# Mutating a nanobody against a toluene tolerance protein

The surface this nanobody covers is built from helices, neighboring strands and short loops, with hydrophobic patches set among lysines and arginines. It belongs to a toluene tolerance protein from unclassified Gammaproteobacteria. All structures and binding outcomes here are computed, not measured.

Target sequence: MVYSTCPLADDTAAVAVIEKFHDSLINIMQNADSLQFQGRYDTLAPVLESSFDTPLISQVILSRYWSELSEEQQKQFVDLFKRLSISTYASRFDSYSGDSFKTTSVEALKKGRLLIKTELTRQNDKPVKFDYLVHQHAGKWYIISVIADGINDLSLKRAEYAAIINDKGFTNLVNEIENKIKELSGSSTNI

Starting nanobody: QVQLVESGGGLVQAGGSLRLSCAASESLDDIDFVGWFRQAPGPEREFVATIFLEFGTTYYRNSVKGRFTISRDNAKNTVYLQMNNMKPEDTAVYYCAAAVFVTGGKRYFREYWGQGTQVTVSS

Predicted starting complex, target first:
């Protein structure tokens, strides 16, 4: 059988990671009021941990500063960035009006990576593109970048955090991220 | 291993233009990010611009946005920084940096730097 019209077996596993992540987003949207922010956070946390390569993402976004951190600081940042990521999705995906995701294509990239293109359809708005750069680590597929409506999160965070560390240092970056997490939860700015 | 050679620096009048080049010893297909950084006397090295080569996405320091453009020529394994409407505060040594991700059994990040090229903007 020729597979020219079907995904390869490795493509199928990678798409399954994305679709599991999307199912969890739909779940928290459909149950947003009963879950509240903390319930949405707790529901998403295990899915994001299994879907994103947060250790690699952290190294990429801290750039040359990563190797200057102690092991304790490195672990601190990985945890902090994981919490920021979960909080961001829990904050943004807080209502449901018939939202659905669809995988539109899978493109093979260099270095064994895939670009998985998807769309979020919302009843009263234009579709939103959610494209995922994924790679394999230890035989499993992980997300290393999200491109939402043309904004590459990995590149943006890399540029933003390098500037903050350069200008204000690592401790200040940690504090800014902690403040953002509080803001997303509604605890420090508008609760 | 990636070796980087910057060129195109020099003296320019305020309002003028320069184009910096960063030639890589490896194919750009093997590099994930290229960025430009600069260092004026006294302050630490600051971010200027970056390109994620897989997608061509670019980001700029706010003070150069609209004036500077990062671009690439894959055939020459070269990344450029076009600097327009230059100001005295753009005076610095400019460095390019390449970042490469290594995947597999271990995660790590490698960054390679050029030797720098002087840019001086006279008022």
């Amino acid at each position: 059988m020729v597979y020219s019209t079907c995904p390869l077996a490795d493509d199928t596993a990678a798409v399954a990671v994305i679709e599991k992540f999307h199912d969890s987003l739909i779940n928290i949207m459909q149950n947003a009021d009963s879950l509240q922010f903390q319930g949405r956070y707790d529901t998403l946390a295990p899915v994001l941990e299994s879907s994103f390569d947060t250790p690699l993402i952290s190294q990429v976004i801290l750039s040359r500063y990563w190797s200057e951190l102690s092991e304790e600081q490195q672990k601190q940042f990985v945890d902090l960035f994981k919490r920021l990521s979960i909080s961001t999705y829990a904050s943004r995906f807080d209502s449901y009006s018939g939202d659905s995701f669809k995988t539109t294509s899978v493109e093979a990239l260099k270095k064994g990576r895939l670009l998985i293109k998807t769309e979020l359809t919302r009843q009263n708005d234009k579709p939103v593109k959610f494209d995922y750069l994924v790679h394999q680590h230890a035989g499993k597929w992980y997300i290393i970048s999200v491109i939402a409506d043309g904004i590459n999160d990995l590149s943006l965070k890399r540029a933003e955090y390098a500037a903050i560390i350069n200008d204000k240092g690592f401790t200040n970056l940690v504090n800014e991220i902690e403040n953002k997490i509080k803001e997303l939860s509604g605890s420090s700015t508008n609760i | 291993q990636v070796q980087l050679v910057e060129s195109g620096g020099g003296l320019v009048q305020a309002g003028g233009s320069l184009r910096l080049s960063c030639a890589a010893s490896e194919s750009l297909d093997d590099i994930d990010f290229v960025g430009w950084f600069r260092q004026a006397p006294g302050p630490e090295r600051e971010f200027v611009a970056t390109i994620f080569l897989e997608f061509g996405t670019t980001y700029y320091r706010n003070s150069v946005k609209g004036r500077f453009t990062i671009s690439r020529d894959n055939a020459k394994n070269t990344v450029y920084l076009q600097m327009n409407n230059m100001k005295p505060e753009d005076t610095a040594v400019y460095y390019c940096a390449a970042a490469v991700f290594v995947t597999g059994g271990k995660r790590y990040f490698r960054e390679y730097w050029g030797q720098g090229t002087q840019v001086t903007v006279s008022s």

Residues are numbered sequentially along each chain, not by an antibody scheme. Each step mutates the working design, the best binder predicted so far.

## Step 1: Aspartate 32 to asparagine

Against the target, the asparagine 32 variant is predicted to perform far worse than the starting design. Asp32, in CDR1, forms salt bridges with target Lys111 and Arg113. Asparagine has a similar shape but no charge, and the variant cannot be placed reliably, suggesting that the charge matters.

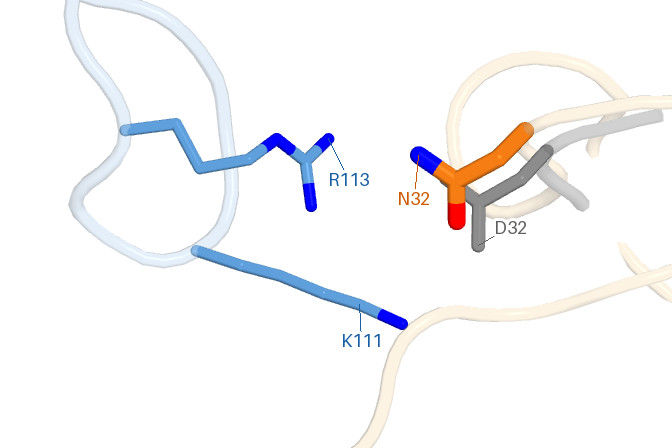
Aspartate 32 to asparagine near Lys111 and Arg113, with the old side chain gray, the new one orange and target residues blue. Each close-up shows one of several predicted models, with close polar atoms joined by dashes; a bond that most other predictions lack is treated as absent in the text.

## Step 2: Arginine 107 to lysine

Relative to the working design, lysine 107 seems to strongly disfavor complex formation in the model. In CDR3, Arg107 pairs with target Asp53, touches Leu56 and hydrogen-bonds to His137. Lysine keeps the charge, yet its complex is uncertain, perhaps for lack of arginine's broad guanidinium group.

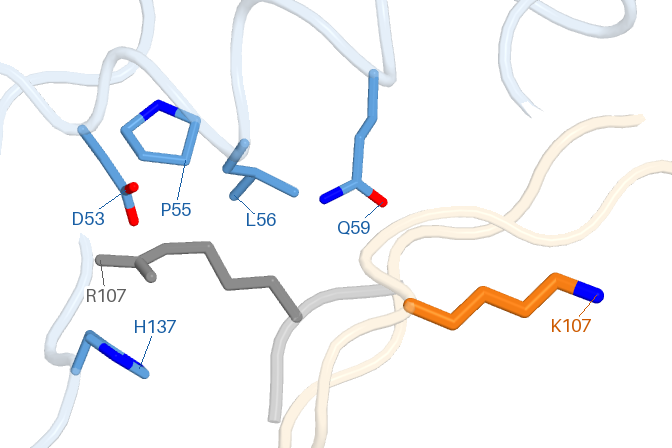
Arginine 107 to lysine, overlaid on the earlier pose, near target Asp53, Leu56 and His137.

## Step 3: Phenylalanine 33 to alanine, tyrosine 59 to tryptophan

For this pair, the predicted binding verdict is very unfavorable. Phe33 in CDR1 nestles among target Val60, Leu154, Ser155 and Arg158. Tyr59 in CDR2 lies against target Ser155 and Leu156 and hydrogen-bonds to the Asn152 backbone. One ring disappears and the other grows, no dependable pose emerges, and either mutation could be responsible.

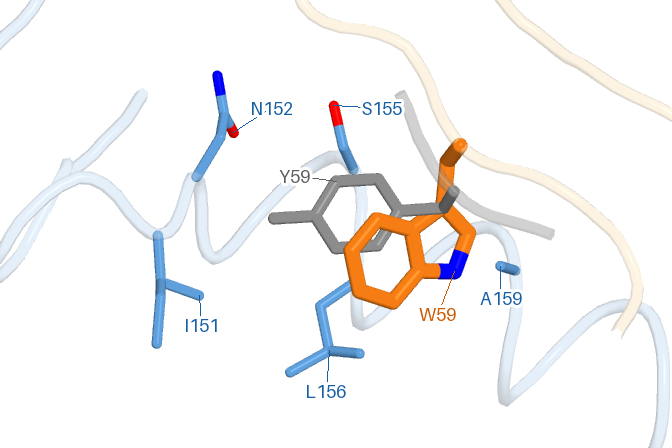
Tyrosine 59 to tryptophan near target Asn152, Ser155 and Leu156.

## Step 4: Phenylalanine 52 to valine

The valine 52 variant is expected to perform far worse than the working design. Phe52 in CDR2 reaches target Leu133, Asn152 and Leu154. Valine is also hydrophobic but probably too short to span this patch, and the variant's placement is unresolved.

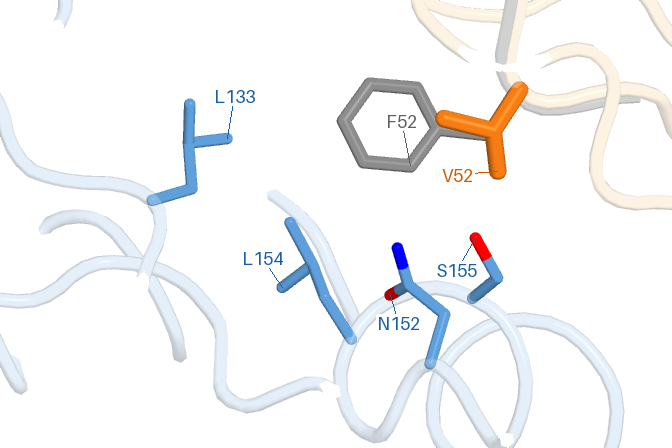
Phenylalanine 52 to valine, overlaid on the earlier pose, near target Leu133, Asn152 and Leu154.

## Step 5: Phenylalanine 33 to histidine, threonine 103 to glutamine

Together, these mutations seem to strongly disfavor the modelled complex. Histidine puts a polar ring where Phe33 meets target Val60 and Leu154, while Thr103 in CDR3 only grazes target His135. The new contacts are uncertain, and the two effects cannot be separated.

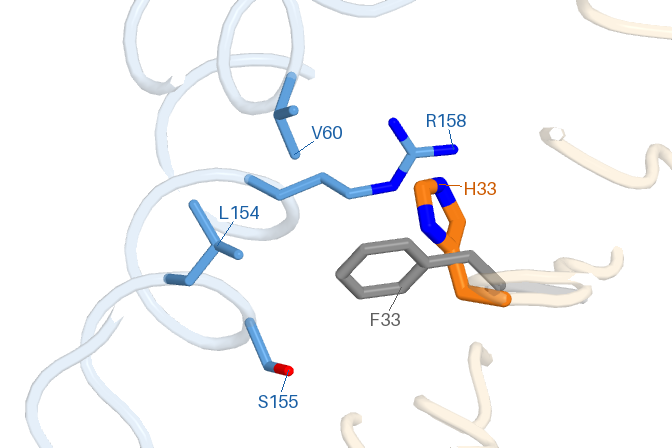
Phenylalanine 33 to histidine, overlaid on the earlier pose, near target Val60, Leu154 and Arg158.

## Step 6: Phenylalanine 33 to tyrosine

For tyrosine 33, the computed verdict is very unfavorable. A single added hydroxyl leaves no trustworthy pose. The site around target Val60 and Leu154 may need a closely fitted nonpolar ring, which would also be consistent with the alanine and histidine variants.

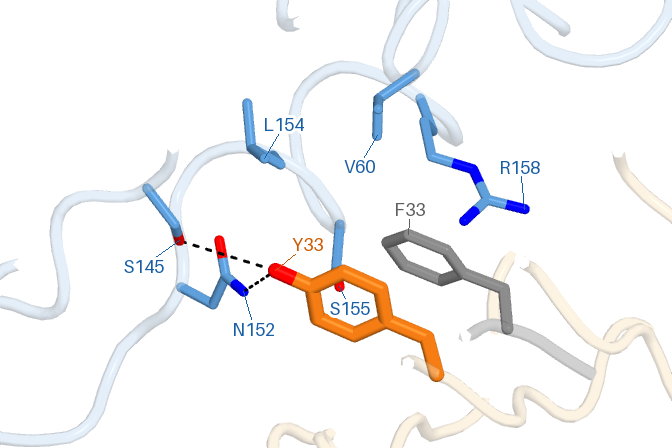
Phenylalanine 33 to tyrosine near target Val60, Leu154, Ser155 and Arg158.

## Step 7: Glutamate 111 to serine

Against the target, the serine 111 variant is predicted to fare far worse. Glu111 in CDR3 forms a salt bridge with target Arg158 and hydrogen-bonds to Ser63 and the Arg64 backbone. Serine lacks both its reach and its charge, which may explain why this variant finds no convincing position.

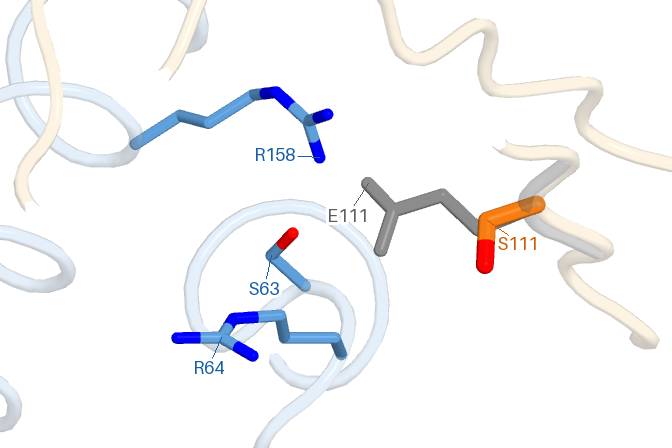
Glutamate 111 to serine, overlaid on the earlier pose, near target Ser63, Arg64 and Arg158.

## Step 8: Threonine 57 to serine, phenylalanine 101 to isoleucine

Relative to the working design, this pair seems to favor complex formation in the model, and both mutations are carried forward. Ser57 in CDR2 keeps threonine's contact with target Asn152. In CDR3, Phe101 touches target Val60 and Arg113, whereas Ile101 meets Leu56 and Val60. Those aliphatic neighbors plausibly suit isoleucine, but neither mutation is tested alone.

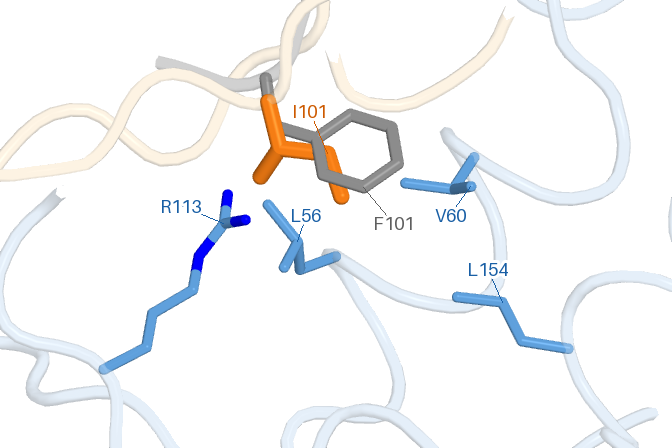
Phenylalanine 101 to isoleucine near target Leu56, Val60 and Arg113.

## Step 9: Aspartate 30 to asparagine

Looking at asparagine 30, the predicted verdict is neutral, so Asp30 stays. Both versions of this CDR1 residue make a backbone hydrogen bond to target Lys111. Unlike the salt bridges at position 32, such a bond needs no side-chain charge.

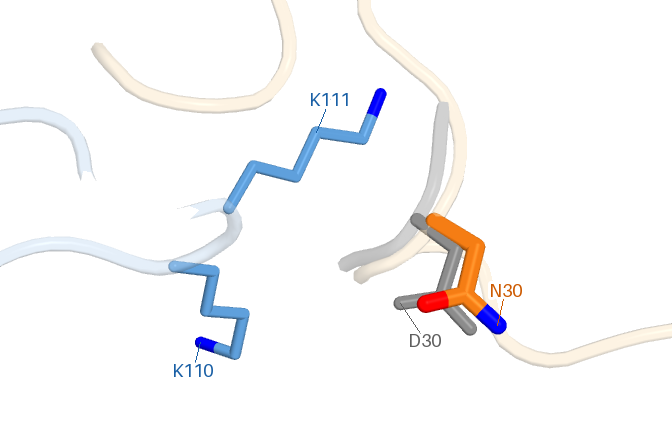
Aspartate 30 to asparagine near target Lys110 and Lys111.

## Step 10: Aspartate 32 to tryptophan

The tryptophan 32 variant is expected to perform far worse than the working design. A bulky neutral ring replaces the partner of target Lys111 and Arg113, and the binding geometry becomes uncertain. Tryptophan and asparagine differ greatly in size, so lost charge is the likeliest shared cause.

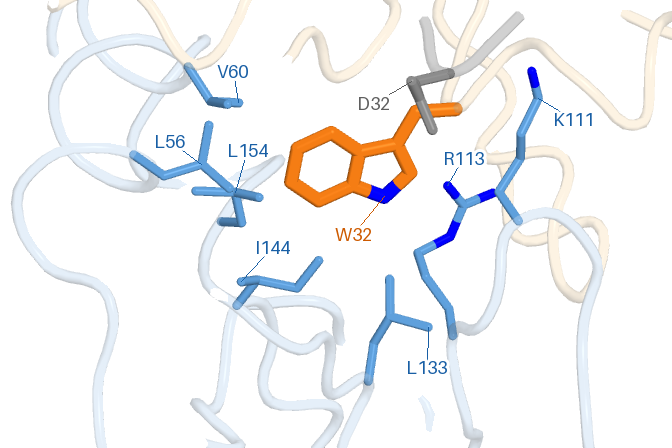
Aspartate 32 to tryptophan near target Lys111, Arg113 and Leu133.

## Step 11: Threonine 50 to alanine

Alanine 50 seems to strongly disfavor the predicted complex, leaving no reliable pose. Thr50 in CDR2 only brushes target Ser155, Arg158 and Ala159, so its contacts do not explain the size of the loss.

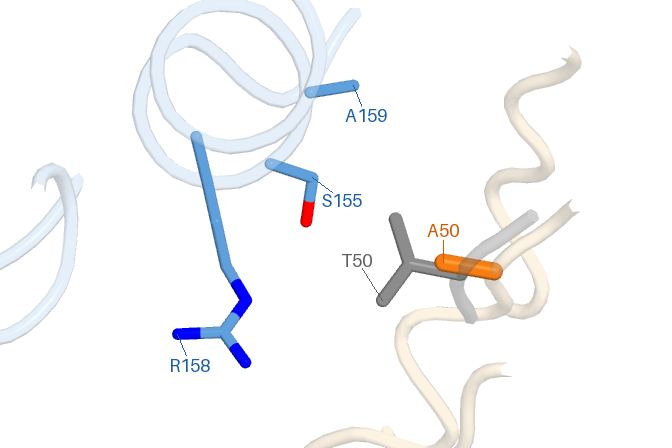
Threonine 50 to alanine near target Ser155, Arg158 and Ala159.

## Step 12: Phenylalanine 55 to leucine

For leucine 55, the computed verdict is favorable, and it joins the working design. Phe55 in CDR2 rests against target Leu115, Leu133 and Ile147, and leucine gives up Leu133. Binder Phe52 also loses target Asn152 and Leu154. However, binder Glu54 gains a salt bridge with target Arg113 and a hydrogen bond to the Lys110 backbone. The smaller side chain may let the loop settle toward these partners.

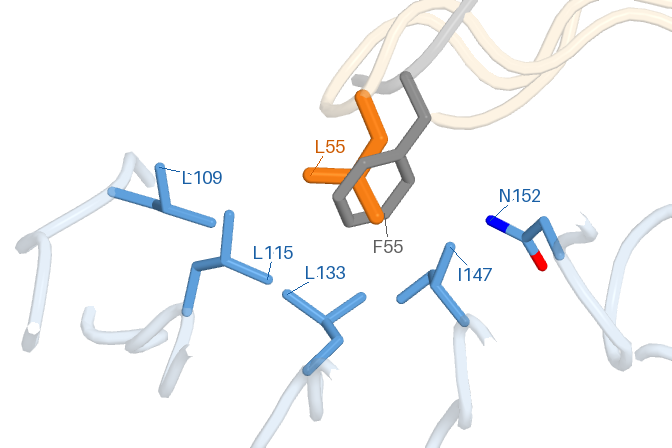
Phenylalanine 55 to leucine near target Leu115, Leu133 and Ile147.

## Step 13: Leucine 55 to tryptophan

Against the target, the tryptophan 55 variant is predicted to do far worse. Its ring adds target Leu109 and Leu133 to leucine's contacts, and binder Glu54 now touches target Lys110. Yet Glu54 loses its salt bridge to target Arg113, Ser57 its hydrogen bond to target Asn152, and Phe33 its contact with target Val60. Extra bulk here appears to displace more valuable interactions.

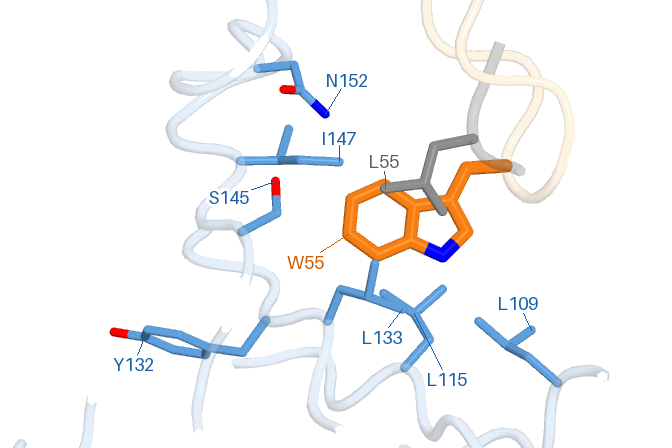
Leucine 55 to tryptophan near target Leu109, Leu115, Leu133 and Ile147.

## Step 14: Serine 57 to isoleucine

Relative to the working design, isoleucine 57 seems to leave modelled complex formation about unchanged, and Ser57 stays. Isoleucine still touches target Asn152 but cannot keep serine's hydrogen bond, while binder Phe109 gains contact with target Gln59. The hydrogen bond appears dispensable or easily offset.

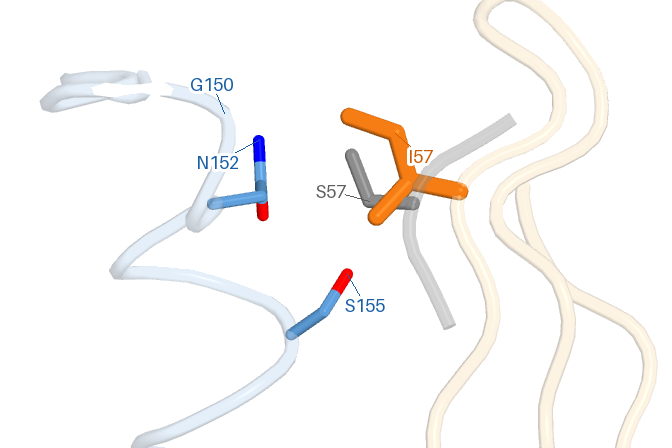
Serine 57 to isoleucine near target Gly150, Asn152 and Ser155.

## Step 15: Glutamate 111 to histidine

Looking at histidine 111, the predicted verdict is unfavorable. Histidine touches target Ser63 and Arg64 and bonds to the Arg64 backbone, and binder Phe109 picks up target Gln59. Glutamate's salt bridge to Arg158 and hydrogen bond to Ser63 are lost, however. As with serine, removing the carboxylate probably carries a cost.

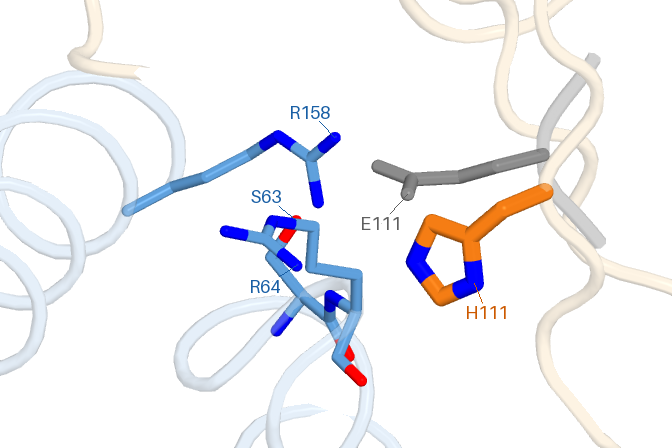
Glutamate 111 to histidine near target Ser63, Arg64 and Arg158.

## Step 16: Aspartate 30 to glutamate, alanine 99 to arginine

This double variant is expected to perform far worse than the working design. Glutamate lengthens the residue whose backbone binds target Lys111. Ala99 in CDR3 lies just within reach of target Arg158, so arginine could bring like charges together. With the pose unresolved and the mutations combined, that remains conjecture.

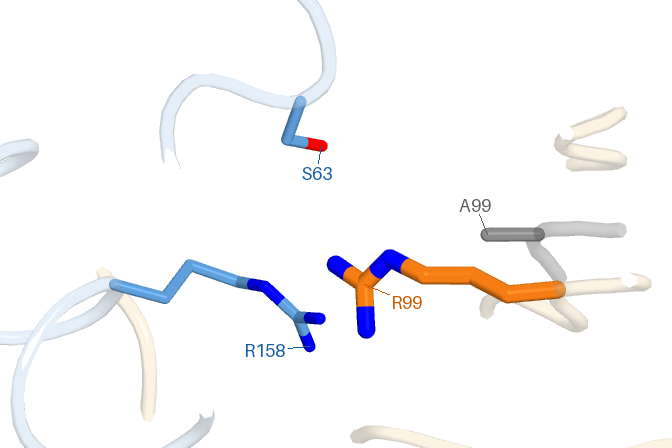
Alanine 99 to arginine near target Ser63 and Arg158.

## Step 17: Alanine 99 to leucine

Relative to the working design, leucine 99 seems to strongly favor the predicted complex, and it is kept. Where alanine only skims target Arg158, leucine reaches Ser63, plausibly filling spare space without adding charge. Binder Thr103 gains contact with target His137, while binder Phe47 and Lys106 gain backbone hydrogen bonds to target Asn166 and Gln59, respectively. Binder Phe109 loses target Val60, and Glu111 its bond to target Ser63. The benefit may therefore involve a wider resettling of the interface.

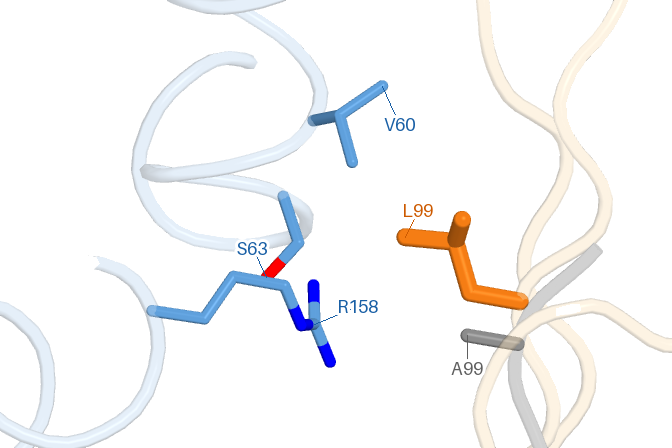
Alanine 99 to leucine near target Val60, Ser63 and Arg158.

## The resulting design

The best design carries Leu55, Ser57, Leu99 and Ile101. Its interface is confidently modelled, and it is predicted to bind far better than the starting nanobody.

Final sequence: QVQLVESGGGLVQAGGSLRLSCAASESLDDIDFVGWFRQAPGPEREFVATIFLELGSTYYRNSVKGRFTISRDNAKNTVYLQMNNMKPEDTAVYYCAALVIVTGGKRYFREYWGQGTQVTVSS

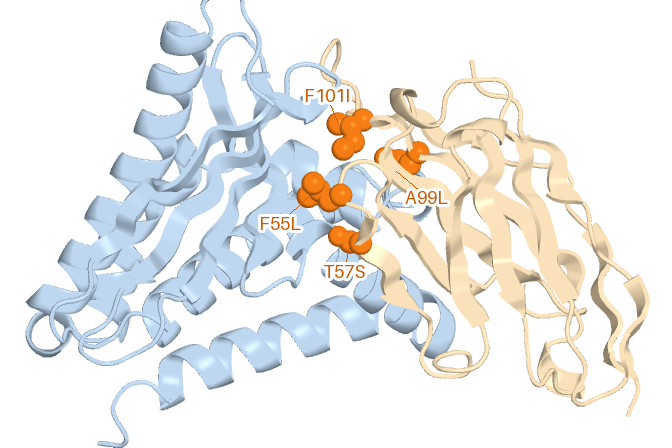
The final complex, with the target pale blue, the binder pale orange and side chains that differ from the start as orange spheres.

## What this target wants from a binder

The predictions favor acidic side chains facing target Lys110, Lys111 and Arg113, supplied by binder Asp29, Glu54 and Asp32, of which only Asp32 is tested directly. They favor phenylalanine at binder position 33, against target Val60 and Leu154, and at position 52, against target Leu133. Medium-sized aliphatic residues suit the remaining packing: Leu55 by target Ile147, Leu99 by target Ser63 and, less certainly, Ile101 by target Leu56 and Val60.

Binder Thr50, Arg107 and Glu111 are also worth keeping, although the final model shifts Arg107 to target Ser67 and shows Glu111 bound to Arg64 without its earlier salt bridge. Position 30 tolerates asparagine, and position 57 isoleucine.

The predictions argue against neutralizing binder positions 32 or 111, adding polarity at 33, shrinking 52 or placing a bulky ring at 55. Here, a side chain that touches more of the target helps only if its neighbors can still make good contacts.